Q: What is the target, and where does the binder sit?

A: It is an LpdD-like chaperone-like domain-containing protein from Paenibacillus sp. CAA11, possibly just one domain of it. The binder, an antibody Fv, sits on a mostly helical surface of charged and hydrophobic residues. The structures and outcomes here are all computed predictions about that interface, not measurements.

Q: The target sequence is: MSRFEDLKLEVHQVGQDMLFLLTGGKSHIGAATTAYLTDGVVHVHTSSVPGHKEYTLTAELARKAASALGTTVTVIMGIHYDHLGMDDIEEIAWRTAELMNGYLMN

The starting binder is: VH: QVQLVQSGAEVKKPGASVKVSCKASGYTSRIHGIHWVRQAPGQRLEWMGWIKKYDDKIKYSQKFQGRVTITRDTSASTAYMELSSLRSEDTAVYYCAGESVSYAALGAMDYWGQGTLVTVSS VL: DIQMTQSPSTLSASVGDRVTITCRASQSIKKFLAWYQQKPGKAPKLLIYDANFLQSGVPSRFSGSGSGTEFTLTISSLQPDDFATYYCQQSFQSTLTFGQGTKVEIK

Predicted structure:
Amino acid sequence: MSRFEDLKLEVHQVGQDMLFLLTGGKSHIGAATTAYLTDGVVHVHTSSVPGHKEYTLTAELARKAASALGTTVTVIMGIHYDHLGMDDIEEIAWRTAELMNGYLMN
Amino acid sequence: QVQLVQSGAEVKKPGASVKVSCKASGYTSRIHGIHWVRQAPGQRLEWMGWIKKYDDKIKYSQKFQGRVTITRDTSASTAYMELSSLRSEDTAVYYCAGESVSYAALGAMDYWGQGTLVTVSS
Amino acid sequence: DIQMTQSPSTLSASVGDRVTITCRASQSIKKFLAWYQQKPGKAPKLLIYDANFLQSGVPSRFSGSGSGTEFTLTISSLQPDDFATYYCQQSFQSTLTFGQGTKVEIK
Repeated sequence: MSRFEDLKLEVHQVGQDMLFLLTGGKSHIGAATTAYLTDGVVHVHTSSVPGHKEYTLTAELARKAASALGTTVTVIMGIHYDHLGMDDIEEIAWRTAELMNGYLMN
Repeated sequence: QVQLVQSGAEVKKPGASVKVSCKASGYTSRIHGIHWVRQAPGQRLEWMGWIKKYDDKIKYSQKFQGRVTITRDTSASTAYMELSSLRSEDTAVYYCAGESVSYAALGAMDYWGQGTLVTVSS
Repeated sequence: DIQMTQSPSTLSASVGDRVTITCRASQSIKKFLAWYQQKPGKAPKLLIYDANFLQSGVPSRFSGSGSGTEFTLTISSLQPDDFATYYCQQSFQSTLTFGQGTKVEIK
């Protein structure tokens, strides 16, 4: 069993655009990325809380979701667990990407 | 930097089994899954299956279901592929491949082993 | 399984040419497509993932496009290092499949 089974994706529509909320553990927002298309090119803009590292992952996920859906998306990440090692951080990253890819594949 | 090193070439008779190893070294924490892909001489790449790192979930190609077994020894950072009931048509180079390029890049194999030639002949 | 069909099977081209290779899926795979380059005796090399995202270290003359069932790989100005076989691969299903390959040759 993984200690990260409480990782969750919530999806909200904003017209034709999408908002994705990824949470886990003692949730509080660490980063958000908006991705949008201009002439077929995806652009991203990230806001992050100082000391939080989610900004890299929210950018990756938002870019992929915007490209796949052809719309503006915002990805918000509020994930916090105590005492994470490097393997735990990598597992969280892969599990959250799996949640997003699972949504995009439907 | 990740390296995948495979076991050496093998010559087998029809009906035998072969077990190929794939040892990962370097920054292996980013490897999400290990795939097995083969290529017969002059033929296309053929996906055989994969094993996920964190759940040890396994998927097999329908073509190889029942003949292929993929396993992982986490303590040795090694994945294995065993193919049973070998036939001459199984002569191929067998690759292991890892996913590590991006957390969002599902199924994209950016690290490849050097390949293992398996020859099946009478 | 989703069938992946590439065209052409073989392509003759000169250095400097614009080269386009197509890949068709038997059903929609959205953008879950990768492109690989393979030279004789070597393992494949990832070029493009998620249909149009360029892998780190791959020259910018390579680009990908498409979604759904039709995809293209484009080499804007063919270089000597680009003579190889190219494969598309879908990852939309839990079982992955490759196209039959496109060999790019001199002439």

How do the rounds work?

A: Each round alters the template, the best design so far, and is compared with it. Numbering is sequential along each chain, and binder residues are marked heavy or light.

Q: Do heavy Arg30 to Glu and heavy Leu106 to Phe improve binding, or are they a liability?

A: They are a large predicted liability, leaving no reliable pose. Heavy Arg30 lies against target Glu90, which a glutamate might repel. Heavy Leu106 rests on target Asn101 and Met105, where a ring might crowd. Either could be responsible, and the template stays.

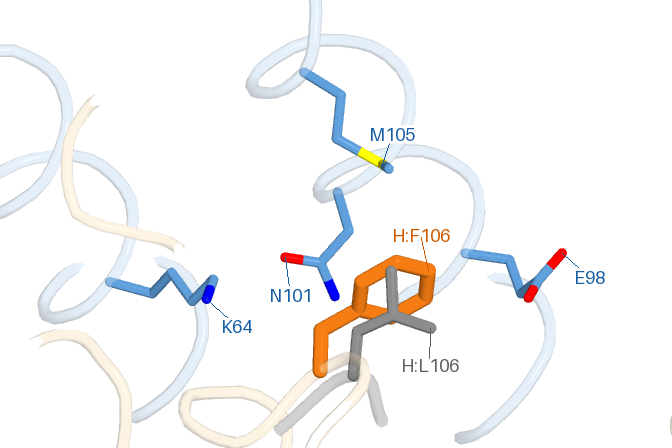
Heavy Leu106 to Phe near target Asn101 and Met105, with the old side chain gray, the new one orange and target residues blue. Dashes in these pictures mark polar contacts in a single prediction; the discussion ignores those that don't recur across predictions.

Q: Does heavy Ala104 to Met, in CDR-H3, reduce affinity?

A: Yes, predicted affinity falls. The alanine touches target Lys64 and hydrogen-bonds to it through the backbone. Methionine keeps both contacts and reaches target Glu60, Leu61, Ala97 and Met100, but heavy Tyr27 loses its hydrogen bond to target Glu90. The extra bulk may shift the binder.

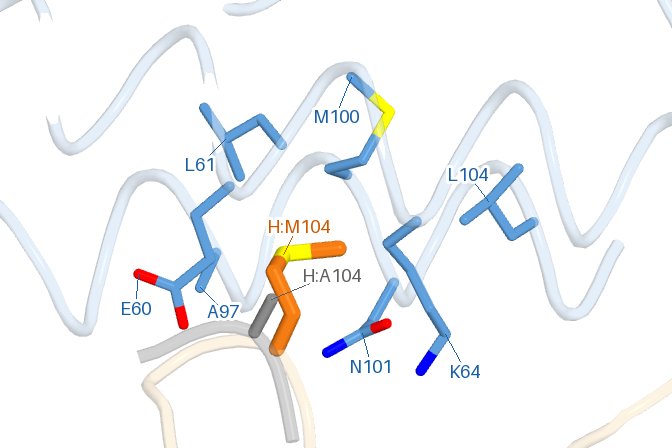
Heavy Ala104 to Met among target Glu60, Leu61, Lys64, Ala97 and Met100.

Q: Would heavy Tyr27 to Asn with light Phe92 to Glu be a step backward?

A: Yes, a long one in the prediction, with no dependable pose. Asparagine may be too short for the tyrosine's bond to target Glu90, and glutamate puts charge where the phenylalanine meets hydrophobic target Met105. Their effects cannot be separated.

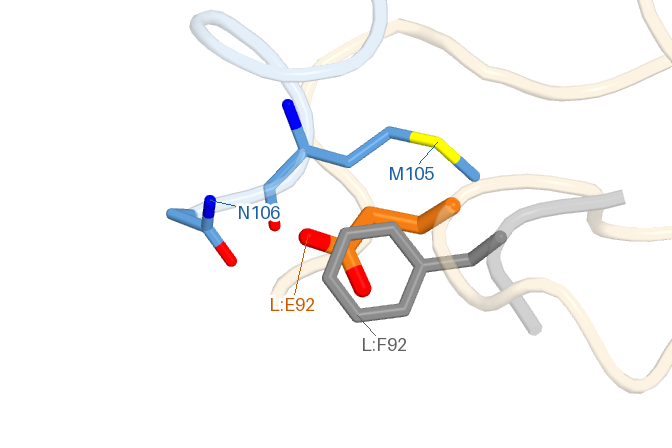
Light Phe92 to Glu beside target Met105 and Asn106.

Q: Do heavy Asp55 to Tyr and light Phe92 to Leu help or hurt?

A: They are predicted to hurt. Heavy Asp55 trades its salt bridge with target Arg95 for tyrosine contacts with Arg95, Glu98 and Leu99, while light Leu92 still meets target Met105. Light Lys31 also loses a hydrogen bond to target Ser67. The lost polar pairings may matter, but neither substitution is isolated.

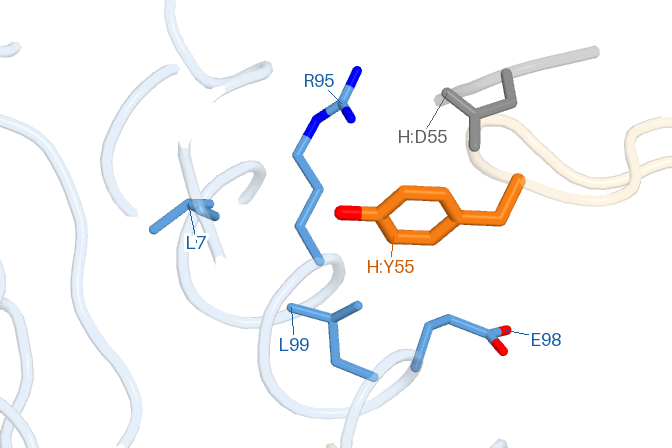
Heavy Asp55 to Tyr near target Arg95, Glu98 and Leu99, with the old binder laid onto the new pose.

Q: Do heavy Tyr103 to Asp and light Phe32 to Val lower affinity?

A: Yes, modelled affinity drops sharply, and the pose becomes uncertain. Heavy Tyr103 nestles against target Leu57, Glu90, Ala93 and Trp94, hydrogen-bonding to Glu90. Light Phe32 covers target Lys64, Leu104 and Met105. Removing both rings probably strips away much packing, and aspartate brings negative charge toward target glutamates.

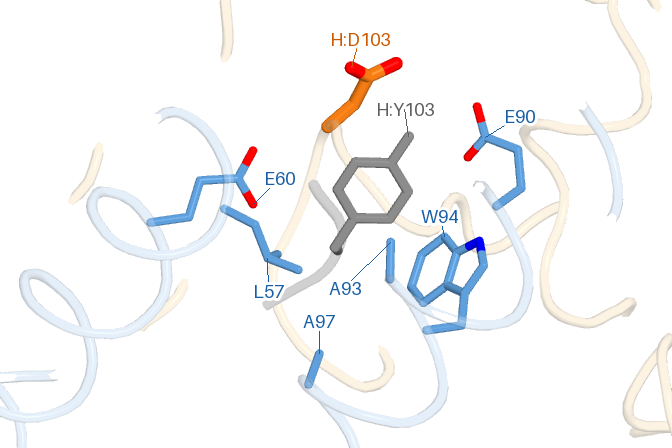
Heavy Tyr103 to Asp near target Leu57, Glu90 and Trp94, with the variant laid onto the earlier pose.

Q: Would heavy Tyr54 to Phe, in CDR-H2, set the binder back?

A: No, it is a predicted step forward and becomes the template. The tyrosine contacts target Glu91 and Trp94, and phenylalanine adds Arg95 and Glu98. Heavy His32 gains a hydrogen bond to target Glu98, and heavy Lys53 a salt bridge to target Asp87. Without its hydroxyl, the ring may settle more closely against the helix.

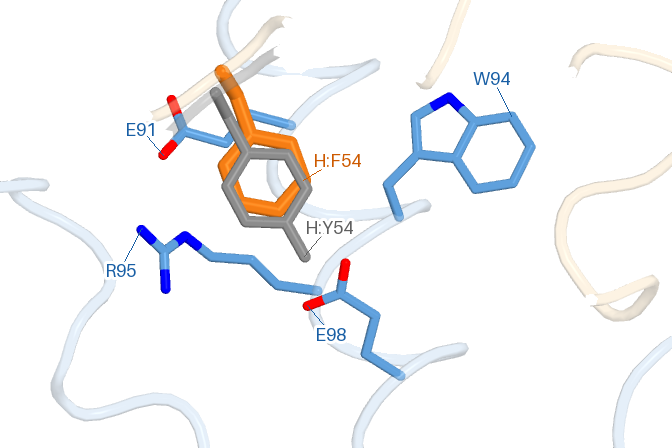
Heavy Tyr54 to Phe against target Glu91, Trp94, Arg95 and Glu98.

Q: Are heavy His32 to Asn and light Phe92 to Val an improvement or a liability?

A: A large liability, by prediction. The histidine touches target Trp94 and hydrogen-bonds to Glu98, whereas asparagine keeps only Trp94. Light Val92 hardly reaches target Met105. Both smaller side chains give up contact, so either may contribute.

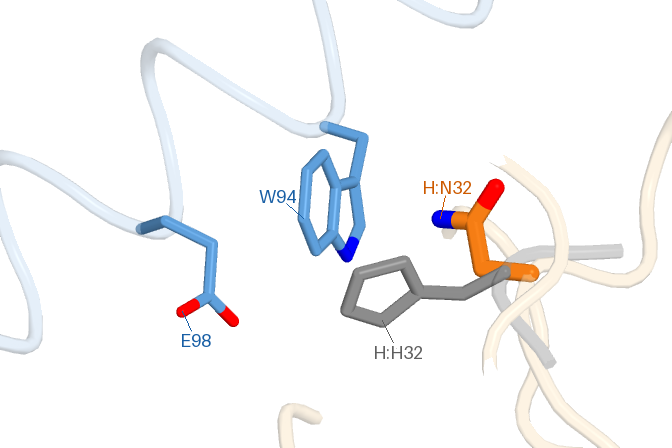
Heavy His32 to Asn beside target Trp94 and Glu98.

Q: Does heavy Glu99 to Arg, in CDR-H3, reduce affinity?

A: Yes, computed affinity falls steeply. The glutamate only grazes target Trp94, and arginine finds no lasting partner, despite the acidic surface nearby. Direct contacts explain little here, though a long side chain of opposite charge might disturb the binder's own loops.

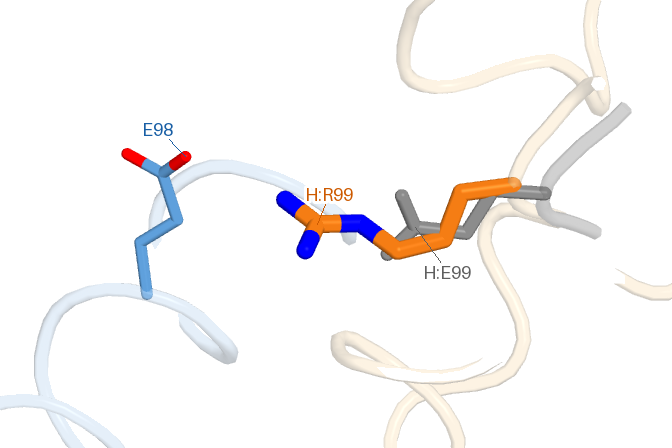
Heavy Glu99 to Arg near target Glu98.

Q: Would heavy Ala104 to Met be a step backward on the heavy Phe54 template?

A: Yes, predicted binding worsens greatly. Here the alanine's backbone hydrogen-bonds to target Glu60, Lys64 and Asn101. Methionine adds contact with target Leu61 and Ala97 but keeps only the bond to Lys64. Both attempts suggest that a small side chain lets this loop sit better.

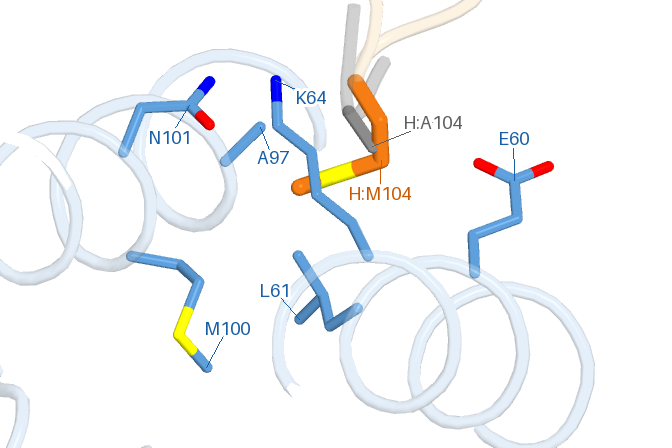
Heavy Ala104 to Met near target Glu60, Leu61, Lys64 and Asn101.

Q: Does light Asp50 to Tyr, in CDR-L2, improve binding or harm it?

A: It does substantial harm in the model. Aspartate forms a salt bridge with target Lys64, while tyrosine merely leans on that lysine. Heavy His32 also lets go of target Glu98. Ring contact apparently cannot replace the charge pair.

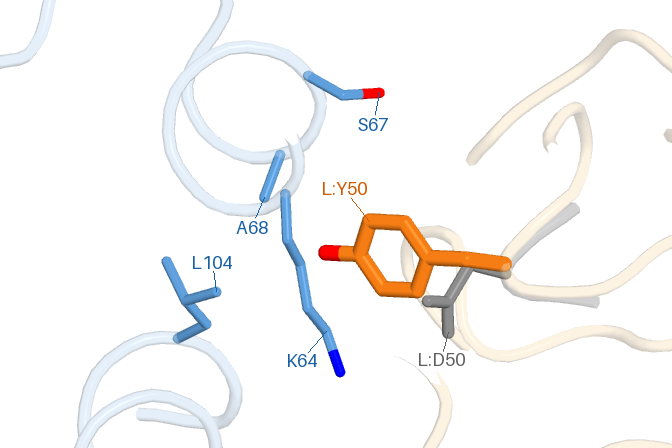
Light Asp50 to Tyr beside target Lys64, Ser67 and Ala68.

Q: Does heavy His32 to Tyr, in CDR-H1, cost affinity?

A: Yes, affinity is expected to decrease. Tyrosine still touches target Trp94, but hydrogen-bonds to Glu90 instead of Glu98. Like asparagine, it gives up target Glu98, suggesting that histidine has the size and geometry for that partner.

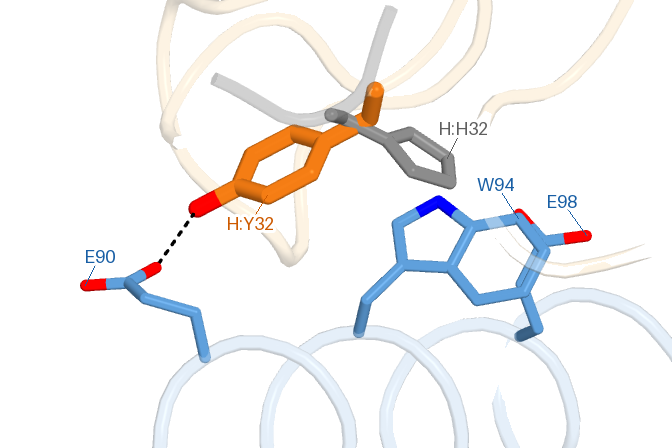
Heavy His32 to Tyr among target Glu90, Trp94 and Glu98.

Q: Would light Phe53 to Ser, in CDR-L2, be a step backward?

A: No, the prediction is more like standing still, and the template is kept. Serine loses the ring's contacts with target Arg63 and Ser67, so these seem to contribute little. The bridge from heavy Lys53 to target Asp87 goes too, so it also looks dispensable.

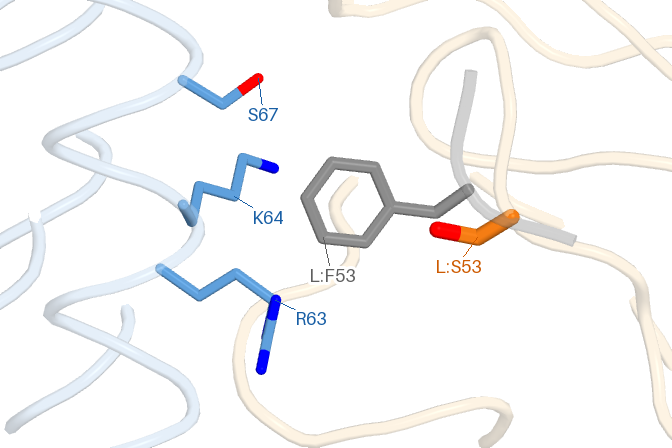
Light Phe53 to Ser near target Arg63, Lys64 and Ser67.

Q: Is heavy Val101 to Ala, in CDR-H3, a benefit or a liability?

A: It improves predicted binding and joins the template. Neither side chain holds a steady contact with the target, so contacts do not explain the gain. An effect on loop shape is possible.

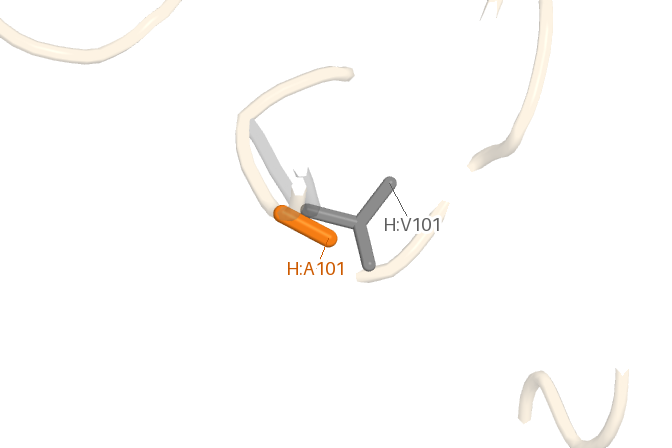
Heavy Val101 to Ala, with no target residue close enough to draw.

Q: Do light Phe32 to Leu and light Asp50 to Glu reduce affinity?

A: Yes, severely in the prediction, and no trustworthy pose emerges. Both original residues meet target Lys64. Leucine lacks the flat face that also covers target Leu104 and Met105, and glutamate keeps the charge but may place it too far out. Conservative as they look, one or both are poorly tolerated.

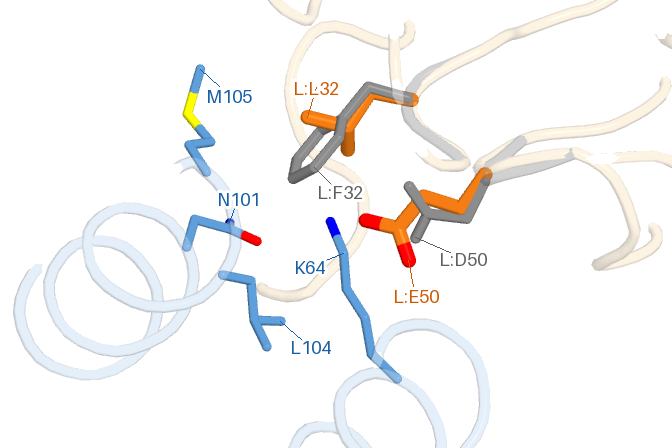
Light Phe32 to Leu and light Asp50 to Glu near target Lys64, Leu104 and Met105, with the variant laid onto the earlier pose.

Q: Would heavy Lys52 to Arg with light Asn52 to Val be a step backward?

A: No, they are a predicted step forward, and both are kept. Arginine preserves the lysine's salt bridge to target Glu98 and also lies against that residue. Light Val52, like the asparagine, only brushes target Ser67. The arginine's broader contact is a plausible cause, but neither substitution is tested alone.

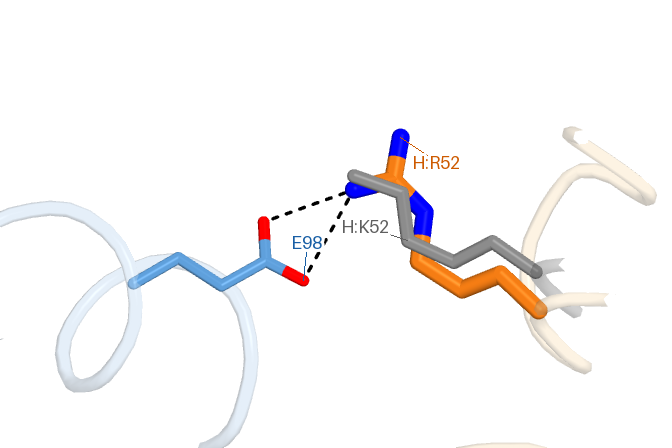
Heavy Lys52 to Arg beside target Glu98.

Q: Which design comes out best overall?

A: The one combining heavy Tyr54 to Phe, heavy Val101 to Ala, heavy Lys52 to Arg and light Asn52 to Val. It is predicted to bind far better than the start, with a confidently modelled interface.

Its sequence is: VH: QVQLVQSGAEVKKPGASVKVSCKASGYTSRIHGIHWVRQAPGQRLEWMGWIRKFDDKIKYSQKFQGRVTITRDTSASTAYMELSSLRSEDTAVYYCAGESASYAALGAMDYWGQGTLVTVSS VL: DIQMTQSPSTLSASVGDRVTITCRASQSIKKFLAWYQQKPGKAPKLLIYDAVFLQSGVPSRFSGSGSGTEFTLTISSLQPDDFATYYCQQSFQSTLTFGQGTKVEIK

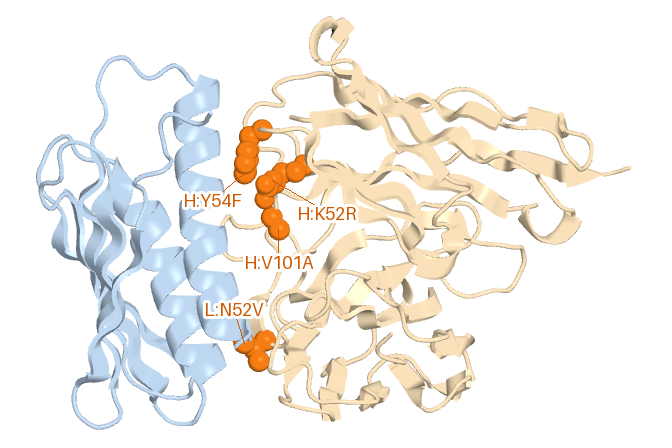
The final complex, with the target pale blue, the binder pale orange and side chains that differ from the start as orange spheres.

Q: What does this target want from a binder?

A: Around target Trp94 and Glu98, the predictions favor a ring without a hydroxyl at heavy 54, a hydrogen-bonding histidine at heavy 32 and a positive charge at heavy 52, perhaps best as arginine. At target Lys64, they favor aspartate at light 50 and a small residue at heavy 104. Alanine is also preferred to valine at heavy 101.

Heavy Tyr103, light Phe32 and light Phe92 supply aromatic packing that looks worth keeping, although each is changed only alongside another residue. Light Phe53 appears replaceable. The predictions argue against bulk at heavy 104, arginine at heavy 99, and trading the polar pairings with target Lys64 or Glu98 for contacts elsewhere.